# Editing a minibinder against a Prochlorococcus methyltransferase

A lone tryptophan sits among leucines, near an exposed strand, in this site on the putative tRNA (cytidine(34)-2'-O)-methyltransferase of Prochlorococcus. All structures here are modelled, so every effect on binding is a prediction rather than a measurement.

Target sequence: MDKKIINKLSIALYEPRIPQNTGNIGRTCLAFDFDLHLILPLGFEINNKRLKRAGLDYWKYINLELHESFAHYSKFINPSRIIGFSKEGGIPLSKIEFQSNDSLLFGREDLGLPSHVKNKCDFMATIPMPGKSNSKNDNGVRSLNLSVACGIASFCSFNCLNHVEH

Starting binder, 73 residues: VRVHLANPEIGRAFREAFARVRGPIDPLDAILLMQFARAVRGPRGPSREERRAVARVLRRYRIEDLLPVLLAR

The two are predicted to dock like this:
């Protein structure tokens, strides 16, 4: 069977706050050969020891794009689709028909994506989480860790585009 | 690593400075320089520690002539 052409995707992080998440997502992008976009400002000071522990010393192999703002990212990625990820709604991940050069945009660990950014996405996606908290009070603060969410989305989108059978 | 800035003069200066660098630029250093440029234009300005860190990065790559551009409004 002929080798399938590997279609490229990108992960974009909107103003990420936690350096370990950013580092782990970088390793995920390296593993799937995805481009990585960082939309500034970052919520953490540059500390080489912490970032090296998060794996950033392997980042020389990543196609990294640094954007001063969302507007610059959006212009740069055009005409590719921007798919915004939110726990608060959107097309379930398993139902998305990913396309070559789609950019998967994830928000801040603390605030997610602001409304003006969501409005610029071509559509919103969500990772369904049917599990229930053991808390007596379900106040809606449950969510996946950013790097975990990115990992799940990366695997799913890669498989969709590259038609990898299990 | 590639850098995308709103101010075209600053963006050009980054591109020209980076082109003179022999070897790869550490992505962490690039991020530091971009965040410094934003801090200069922000309400509080860059911290003393950020100023020291930027100076070390600029010296490491021998692009100290970028500093006046980073500090310009």
């Amino acid at each position: 069977m002929d080798k399938k052409i590997i279609n490229k995707l990108s992960i974009a992080l909107y103003e990420p706050r936690i350096p370990q998440n950013t580092g782990n997502i970088g390793r995920t992008c390296l593993a799937f050969d995805f481009d990585l976009h960082l939309i500034l400002p970052l919520g953490f000071e540059i500390n080489n020891k912490r970032l090296k522990r998060a794996g950033l010393d392997y980042w020389k192999y990543i196609n990294l794009e640094l954007h001063e703002s969302f507007a610059h990212y959006s212009k740069f990625i055009n005409p590719s689709r921007i798919i915004g990820f939110s726990k608060e709604g959107g097309i379930p991940l398993s139902k998305i028909e990913f396309q070559s050069n789609d950019s998967l945009l994830f928000g801040r660990e603390d605030l997610g994506l602001p409304s003006h950014v969501k409005n610029k996405c071509d559509f919103m996606a969500t990772i369904p989480m049917p599990g229930k908290s053991n808390s007596k009070n379900d106040n809606g603060v449950r969510s996946l860790n950013l790097s975990v969410a990115c990992g799940i989305a990366s695997f799913c989108s890669f498989n969709c585009l590259n038609h990898v059978e299990h | 690593v590639r850098v995308h800035l709103a101010n075209p003069e600053i963006g050009r200066a980054f591109r020209e400075a980076f082109a003179r660098v022999r070897g790869p630029i550490d992505p962490l250093d690039a991020i530091l320089l971009m965040q410094f440029a934003r801090a200069v234009r922000g309400p509080r300005g860059p911290s003393r520690e950020e100023r020291r860190a930027v100076a070390r990065v600029l010296r490491r790559y021998r692009i100290e002539d970028l500093l006046p551009v980073l500090l310009a409004r």

The binder's first strand pairs with target L64, L66 and E68 through backbone hydrogen bonds, while its second helix covers a hydrophobic patch that includes target L40, I46 and W59. Each step edits the reference, meaning the best design so far. Residues belong to the binder unless marked as the target's.

## Step 1

How is the L5Y variant predicted to bind compared with the reference?

Result: About the same, so the reference stays. Leucine and tyrosine both rest against target E68 from this loop, and the ring finds no new partner.

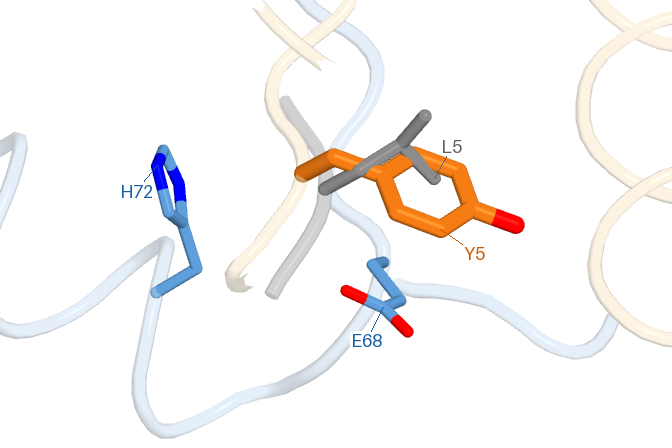
L5Y beside target E68 and H72, with the old side chain gray, the new one orange and target residues blue. Here and below, any dashes link polar atoms that lie close in one sampled model; some don't hold up in repeat predictions, and the text doesn't count them.

## Step 2

Suppose A6N were present. Would predicted binding be poorer?

Result: No, better, and A6N is kept. Asparagine preserves this loop's backbone hydrogen bond to target E68, loses the one to target H72 and adds a bond to target S69. Its amide probably supplies polar contact that alanine's methyl cannot.

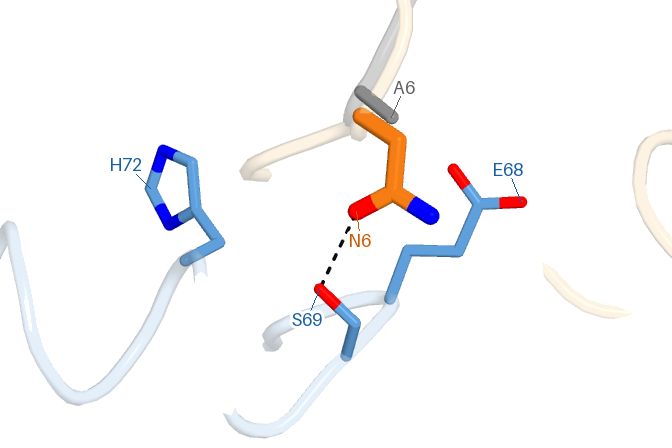
A6N with target E68, S69 and H72.

## Step 3

Is the binder expected to bind better with M34N?

Result: No, far worse. In the second helix, M34 lies against target L40, L66 and E68, whereas the variant has no reliable placement. A short, polar side chain probably suits those leucines poorly.

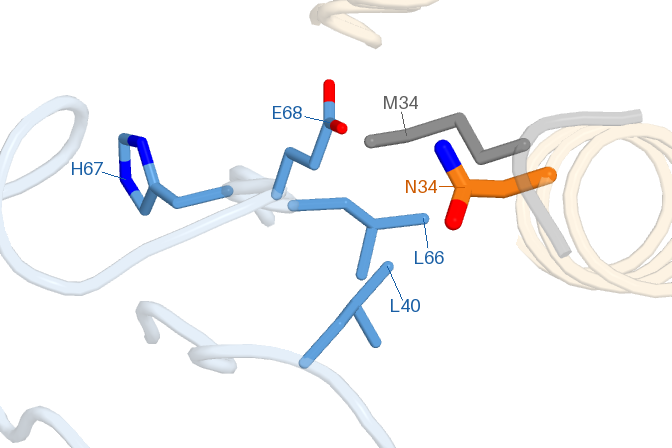
M34N with target L40, L66 and E68.

## Step 4

Are R2G, M34R and R41M together likely to hurt the interaction?

Result: Yes, severely, in the prediction. No convincing complex forms. The edits remove the salt bridges from R2 to target E65 and R41 to target E68, and put charge at a leucine-facing position. Any of these could be responsible.

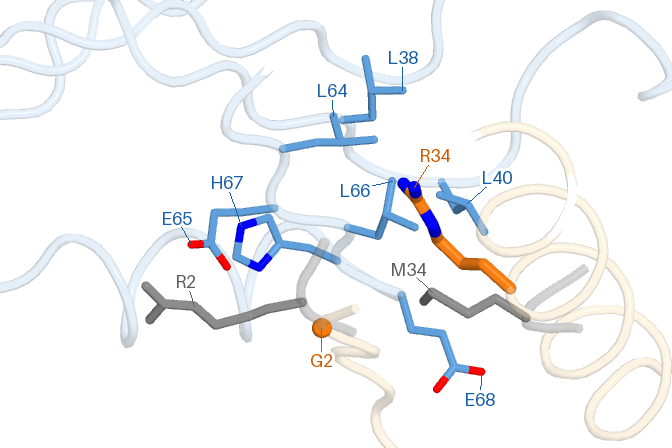
R2G and M34R overlaid on the reference pose, near target L40, E65 and L66.

## Step 5

How does predicted binding compare with H4Y, N6A and L28A?

Result: It is weaker than the reference's. Y4 keeps the strand pairing, but A6 loses target S69, A28 no longer reaches target L56, and I31 leaves target I46. These losses cannot be weighed separately here.

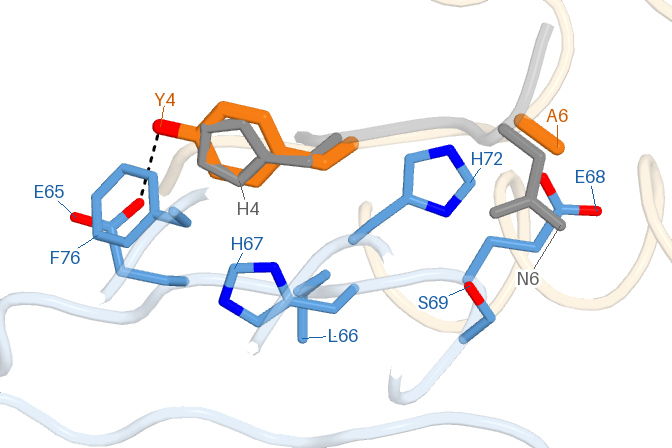
H4Y and N6A with target E65, S69 and F76.

## Step 6

Suppose L5P were present. Would the model make this a poorer binder?

Result: No, a better one, and L5P joins the reference. Proline only grazes target E68 and H72, where leucine leaned on the glutamate, so contacts do not explain the gain. Its ring may steady the loop.

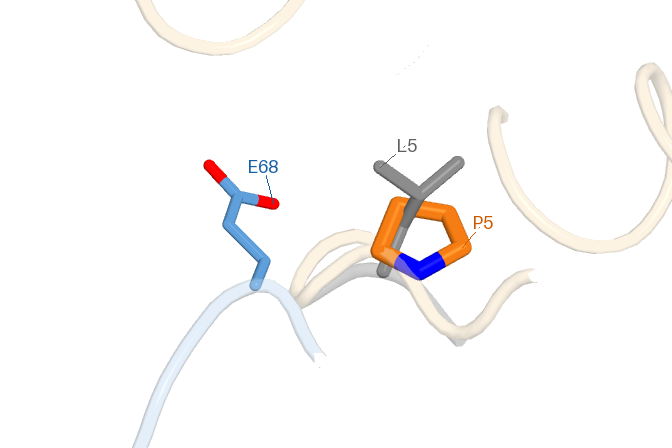
L5P beside target E68.

## Step 7

Does predicted binding improve with P5R?

Result: No, it is far worse. Proline's light contacts give way to no dependable pose, despite the opposite charge of nearby target E68. Lost rigidity alone seems insufficient, since leucine and tyrosine both allow docking.

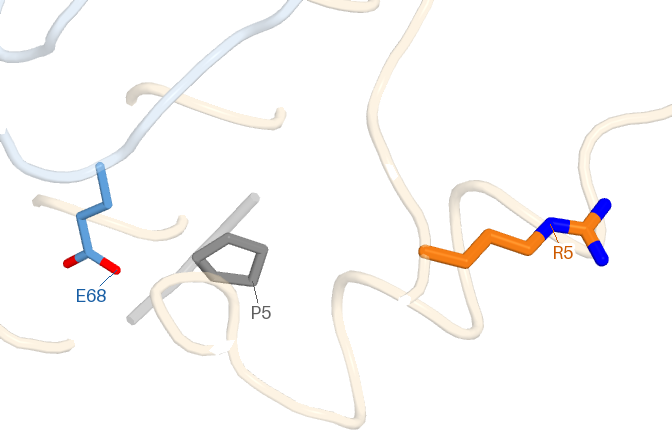
P5R overlaid on the reference pose, near target E68.

## Step 8

Are R2S, P27M and L28R expected to hurt binding?

Result: Yes, badly. The variant finds no settled position. In the reference, R2 pairs with target E65, P27 meets target W59, and L28 touches target L51 and L56. Charge among those leucines is one possible cause.

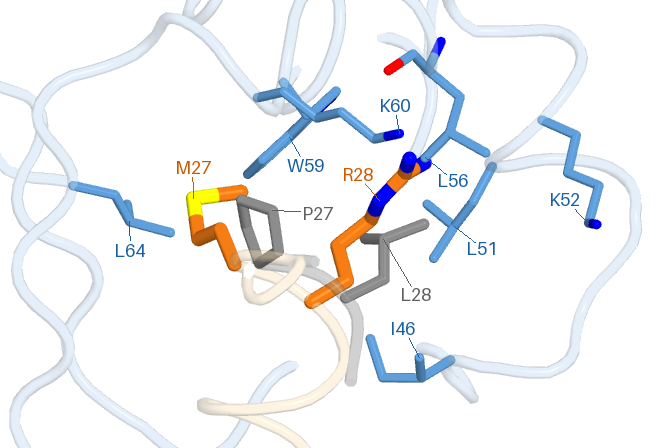
P27M and L28R overlaid on the reference pose, near target L51, L56 and W59.

## Step 9

How is the variant with N6A, L28T and M34F predicted to bind?

Result: Far more weakly than the reference. A6 gives up target S69, and T28 trades target L56 for target N48. F34 keeps methionine's partners and adds target H67, a reminder that more contact need not rescue a design.

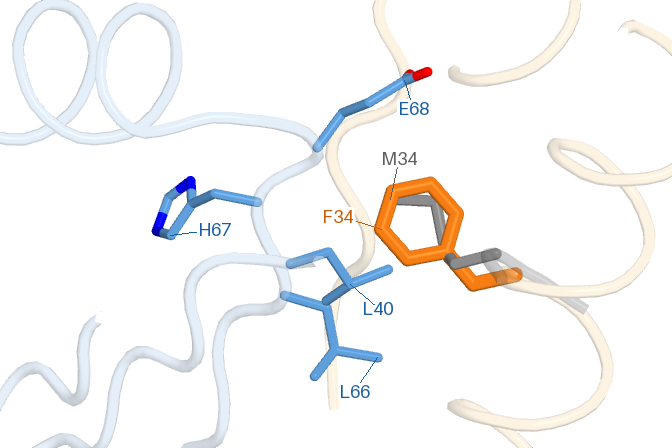
M34F with target L40, L66, H67 and E68.

## Step 10

Suppose N6A were present alone. Would predicted binding be poorer?

Result: Yes, poorer, so N6 stays. The backbone bond to target E68 survives, but packing there and the bond to target S69 vanish, mirroring step 2.

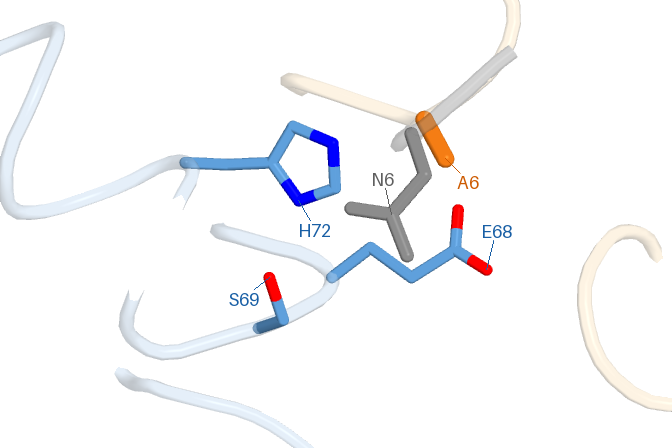
N6A with target E68, S69 and H72.

## Step 11

Is modelled binding better with N6T, I31L and E49N?

Result: No, far worse. T6 bonds to target E68 instead of S69. In the second helix, L31 gains target L42 but leaves target L64 and L66, while position 49 has no lasting contact either way. Side-chain shape may matter, though no edit is isolated.

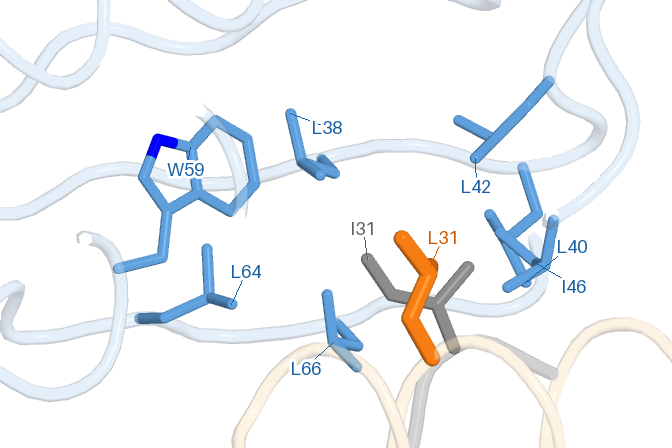
I31L with target L42, I46, L64 and L66.

## Step 12

Are V3D, R41Q and A53S likely to hurt the interaction?

Result: Yes, the predicted loss is large. No trustworthy pose emerges. R41 and A53 have little contact in the reference, while V3 sits against target L66, making a carboxylate there the likeliest, though unproven, cause.

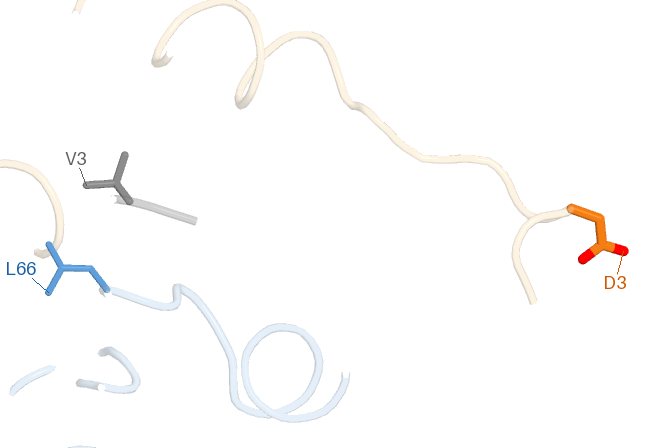
V3D overlaid on the reference pose, near target L66.

## Step 13

How does computed binding compare with E50Q, A53E and V57A?

Result: It is tighter, and all three third-helix edits are kept. Q50 now reaches target E45, E53 settles against target N47, and position 57 stays out of contact. Elsewhere, D29 gains a salt bridge to target K52, and Q35 bonds to the backbone of target F44. Removing a negative charge near target E45 may help, but the credit belongs to the set.

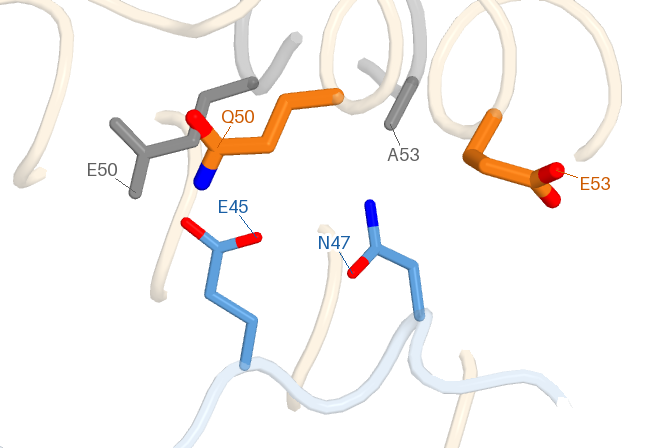
E50Q and A53E with target E45 and N47.

## Step 14

Suppose A37Y were present. Would predicted binding suffer?

Result: No, it is about as good as before, and the reference stays. Tyrosine merely brushes target E68 from a helix position that had no steady partner. P27 loses target L64 and L28 loses target W59, without evident net cost.

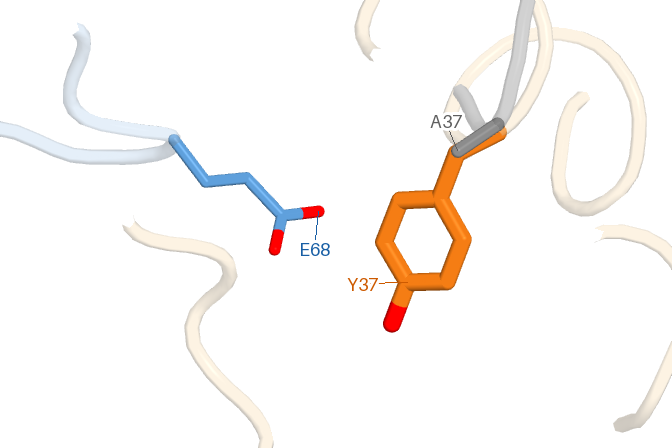
A37Y beside target E68.

## Step 15

Is binding expected to improve with V1S, N6R and L32F?

Result: No, it is far worse. The variant cannot be placed reliably. In the reference, V1 touches target L64, L32 touches target I46, and N6 now bonds to both target S69 and H72. Disturbing any of them could contribute.

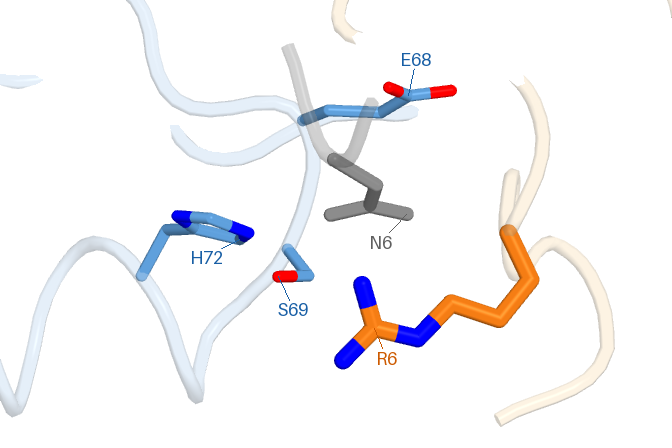
N6R overlaid on the reference pose, near target E68, S69 and H72.

## Step 16

Is R22P likely to hurt the interaction?

Result: No, predicted binding is about the same, and the edit is not kept. Neither residue engages the target from this loop. The D29 salt bridge to target K52 disappears, suggesting that it is dispensable.

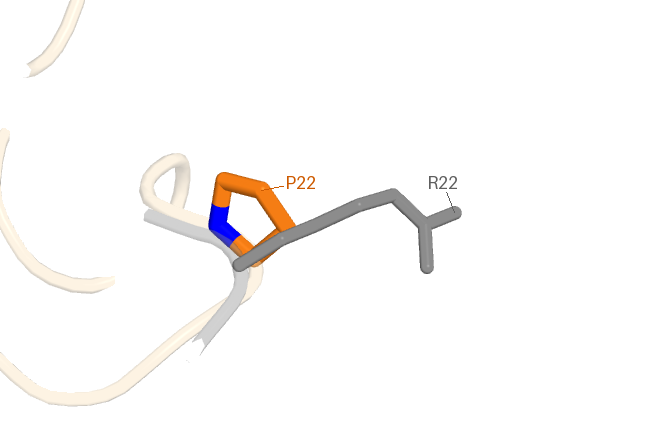
R22P, with no target residue close enough to draw.

## Step 17

How is the variant with L28W, Q35N and E53T predicted to bind?

Result: Far more weakly than the reference. W28 trades target W59 for target F44, and T53 loses target N47. N35 lacks glutamine's hydrogen bonds to the backbone of target F44 and I46, plausibly because it is one carbon shorter. Each edit's share is unknown.

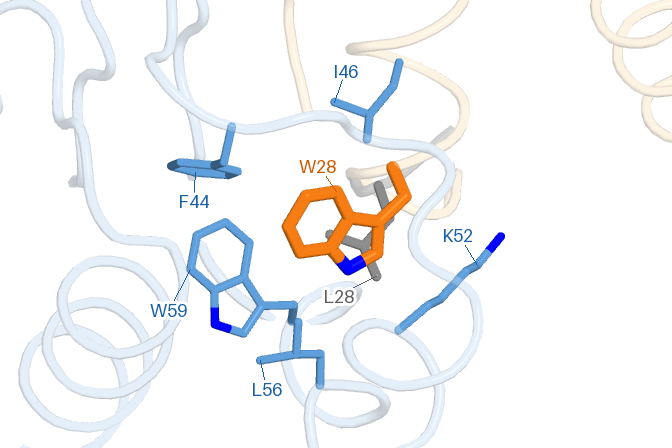
L28W with target F44, L56 and W59.

## Step 18

Suppose N6A were made in the current reference. Would modelled binding be poorer?

Result: Yes, poorer. Alanine keeps the backbone bond to target E68 but drops the bonds to target S69 and H72, again pointing to the amide. E53 also loses target N47.

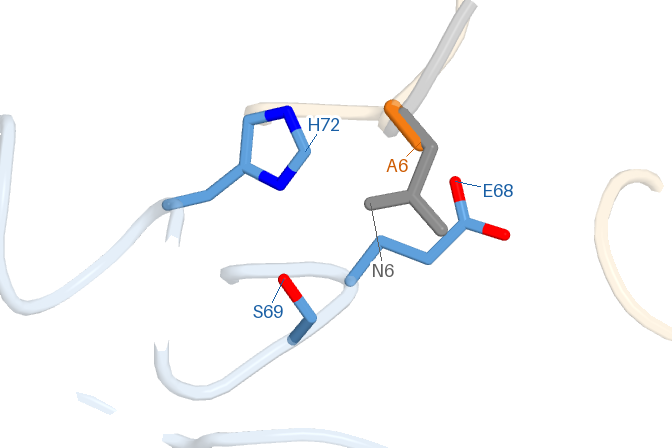
N6A with target E68, S69 and H72.

## Step 19

Is the binder predicted to bind better with V3L?

Result: No, worse. Both side chains meet target L66. Contacts with target K52, W59 and L64 lapse elsewhere, but those losses are tolerated in steps 14 and 16. Valine's beta-branching may simply suit a strand better.

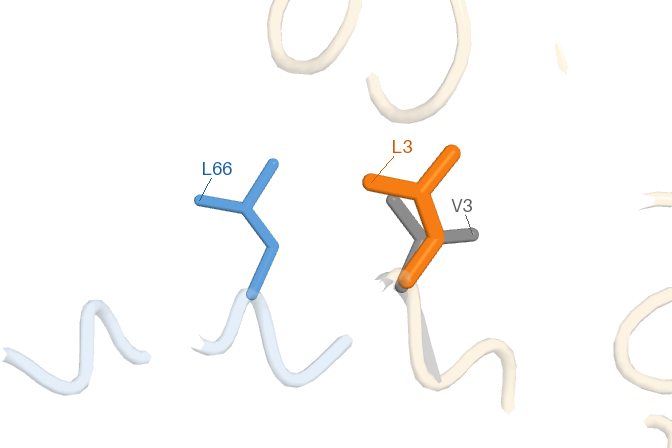
V3L beside target L66.

## What does this target want from a binder?

The best design comes from step 13 and carries L5P, A6N, E50Q, A53E and V57A. It is predicted to bind far better than the start, with a confidently modelled interface.

Final sequence: VRVHPNNPEIGRAFREAFARVRGPIDPLDAILLMQFARAVRGPRGPSREQRREVARALRRYRIEDLLPVLLAR

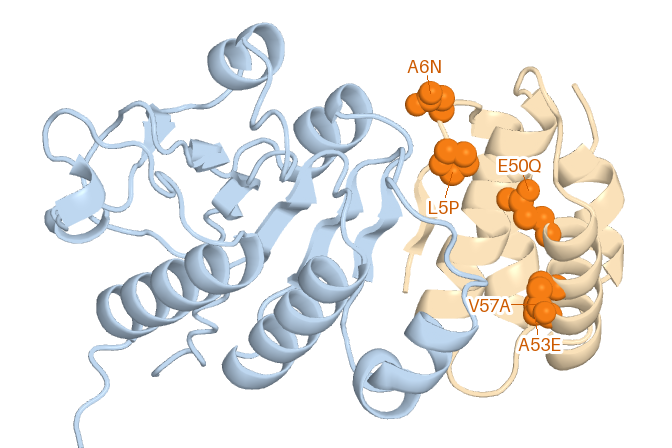
The final complex, with the target pale blue, the binder pale orange and side chains that differ from the start as orange spheres.

The predictions favor a strand at positions 2 to 4 paired with the backbone of target L64, L66 and E68, with valine at 3. In the following loop, they favor proline at 5 and asparagine at 6, whose amide can bond to target S69 and H72.

Along the second helix, they favor nonpolar side chains: M34 against target L40 and L66, and P27, L28 and I31 around target I46, W59 and L64. Q35 reaches the target's backbone, and Q50 and E53 in the third helix meet target E45 and N47. Apart from M34, these helix preferences rest on combined edits.

The predictions argue against asparagine at 34, arginine at 5, alanine at 6 and leucine at 3. Less certainly, they disfavor charge at 3, 28 or 34 and a shorter side chain at 35.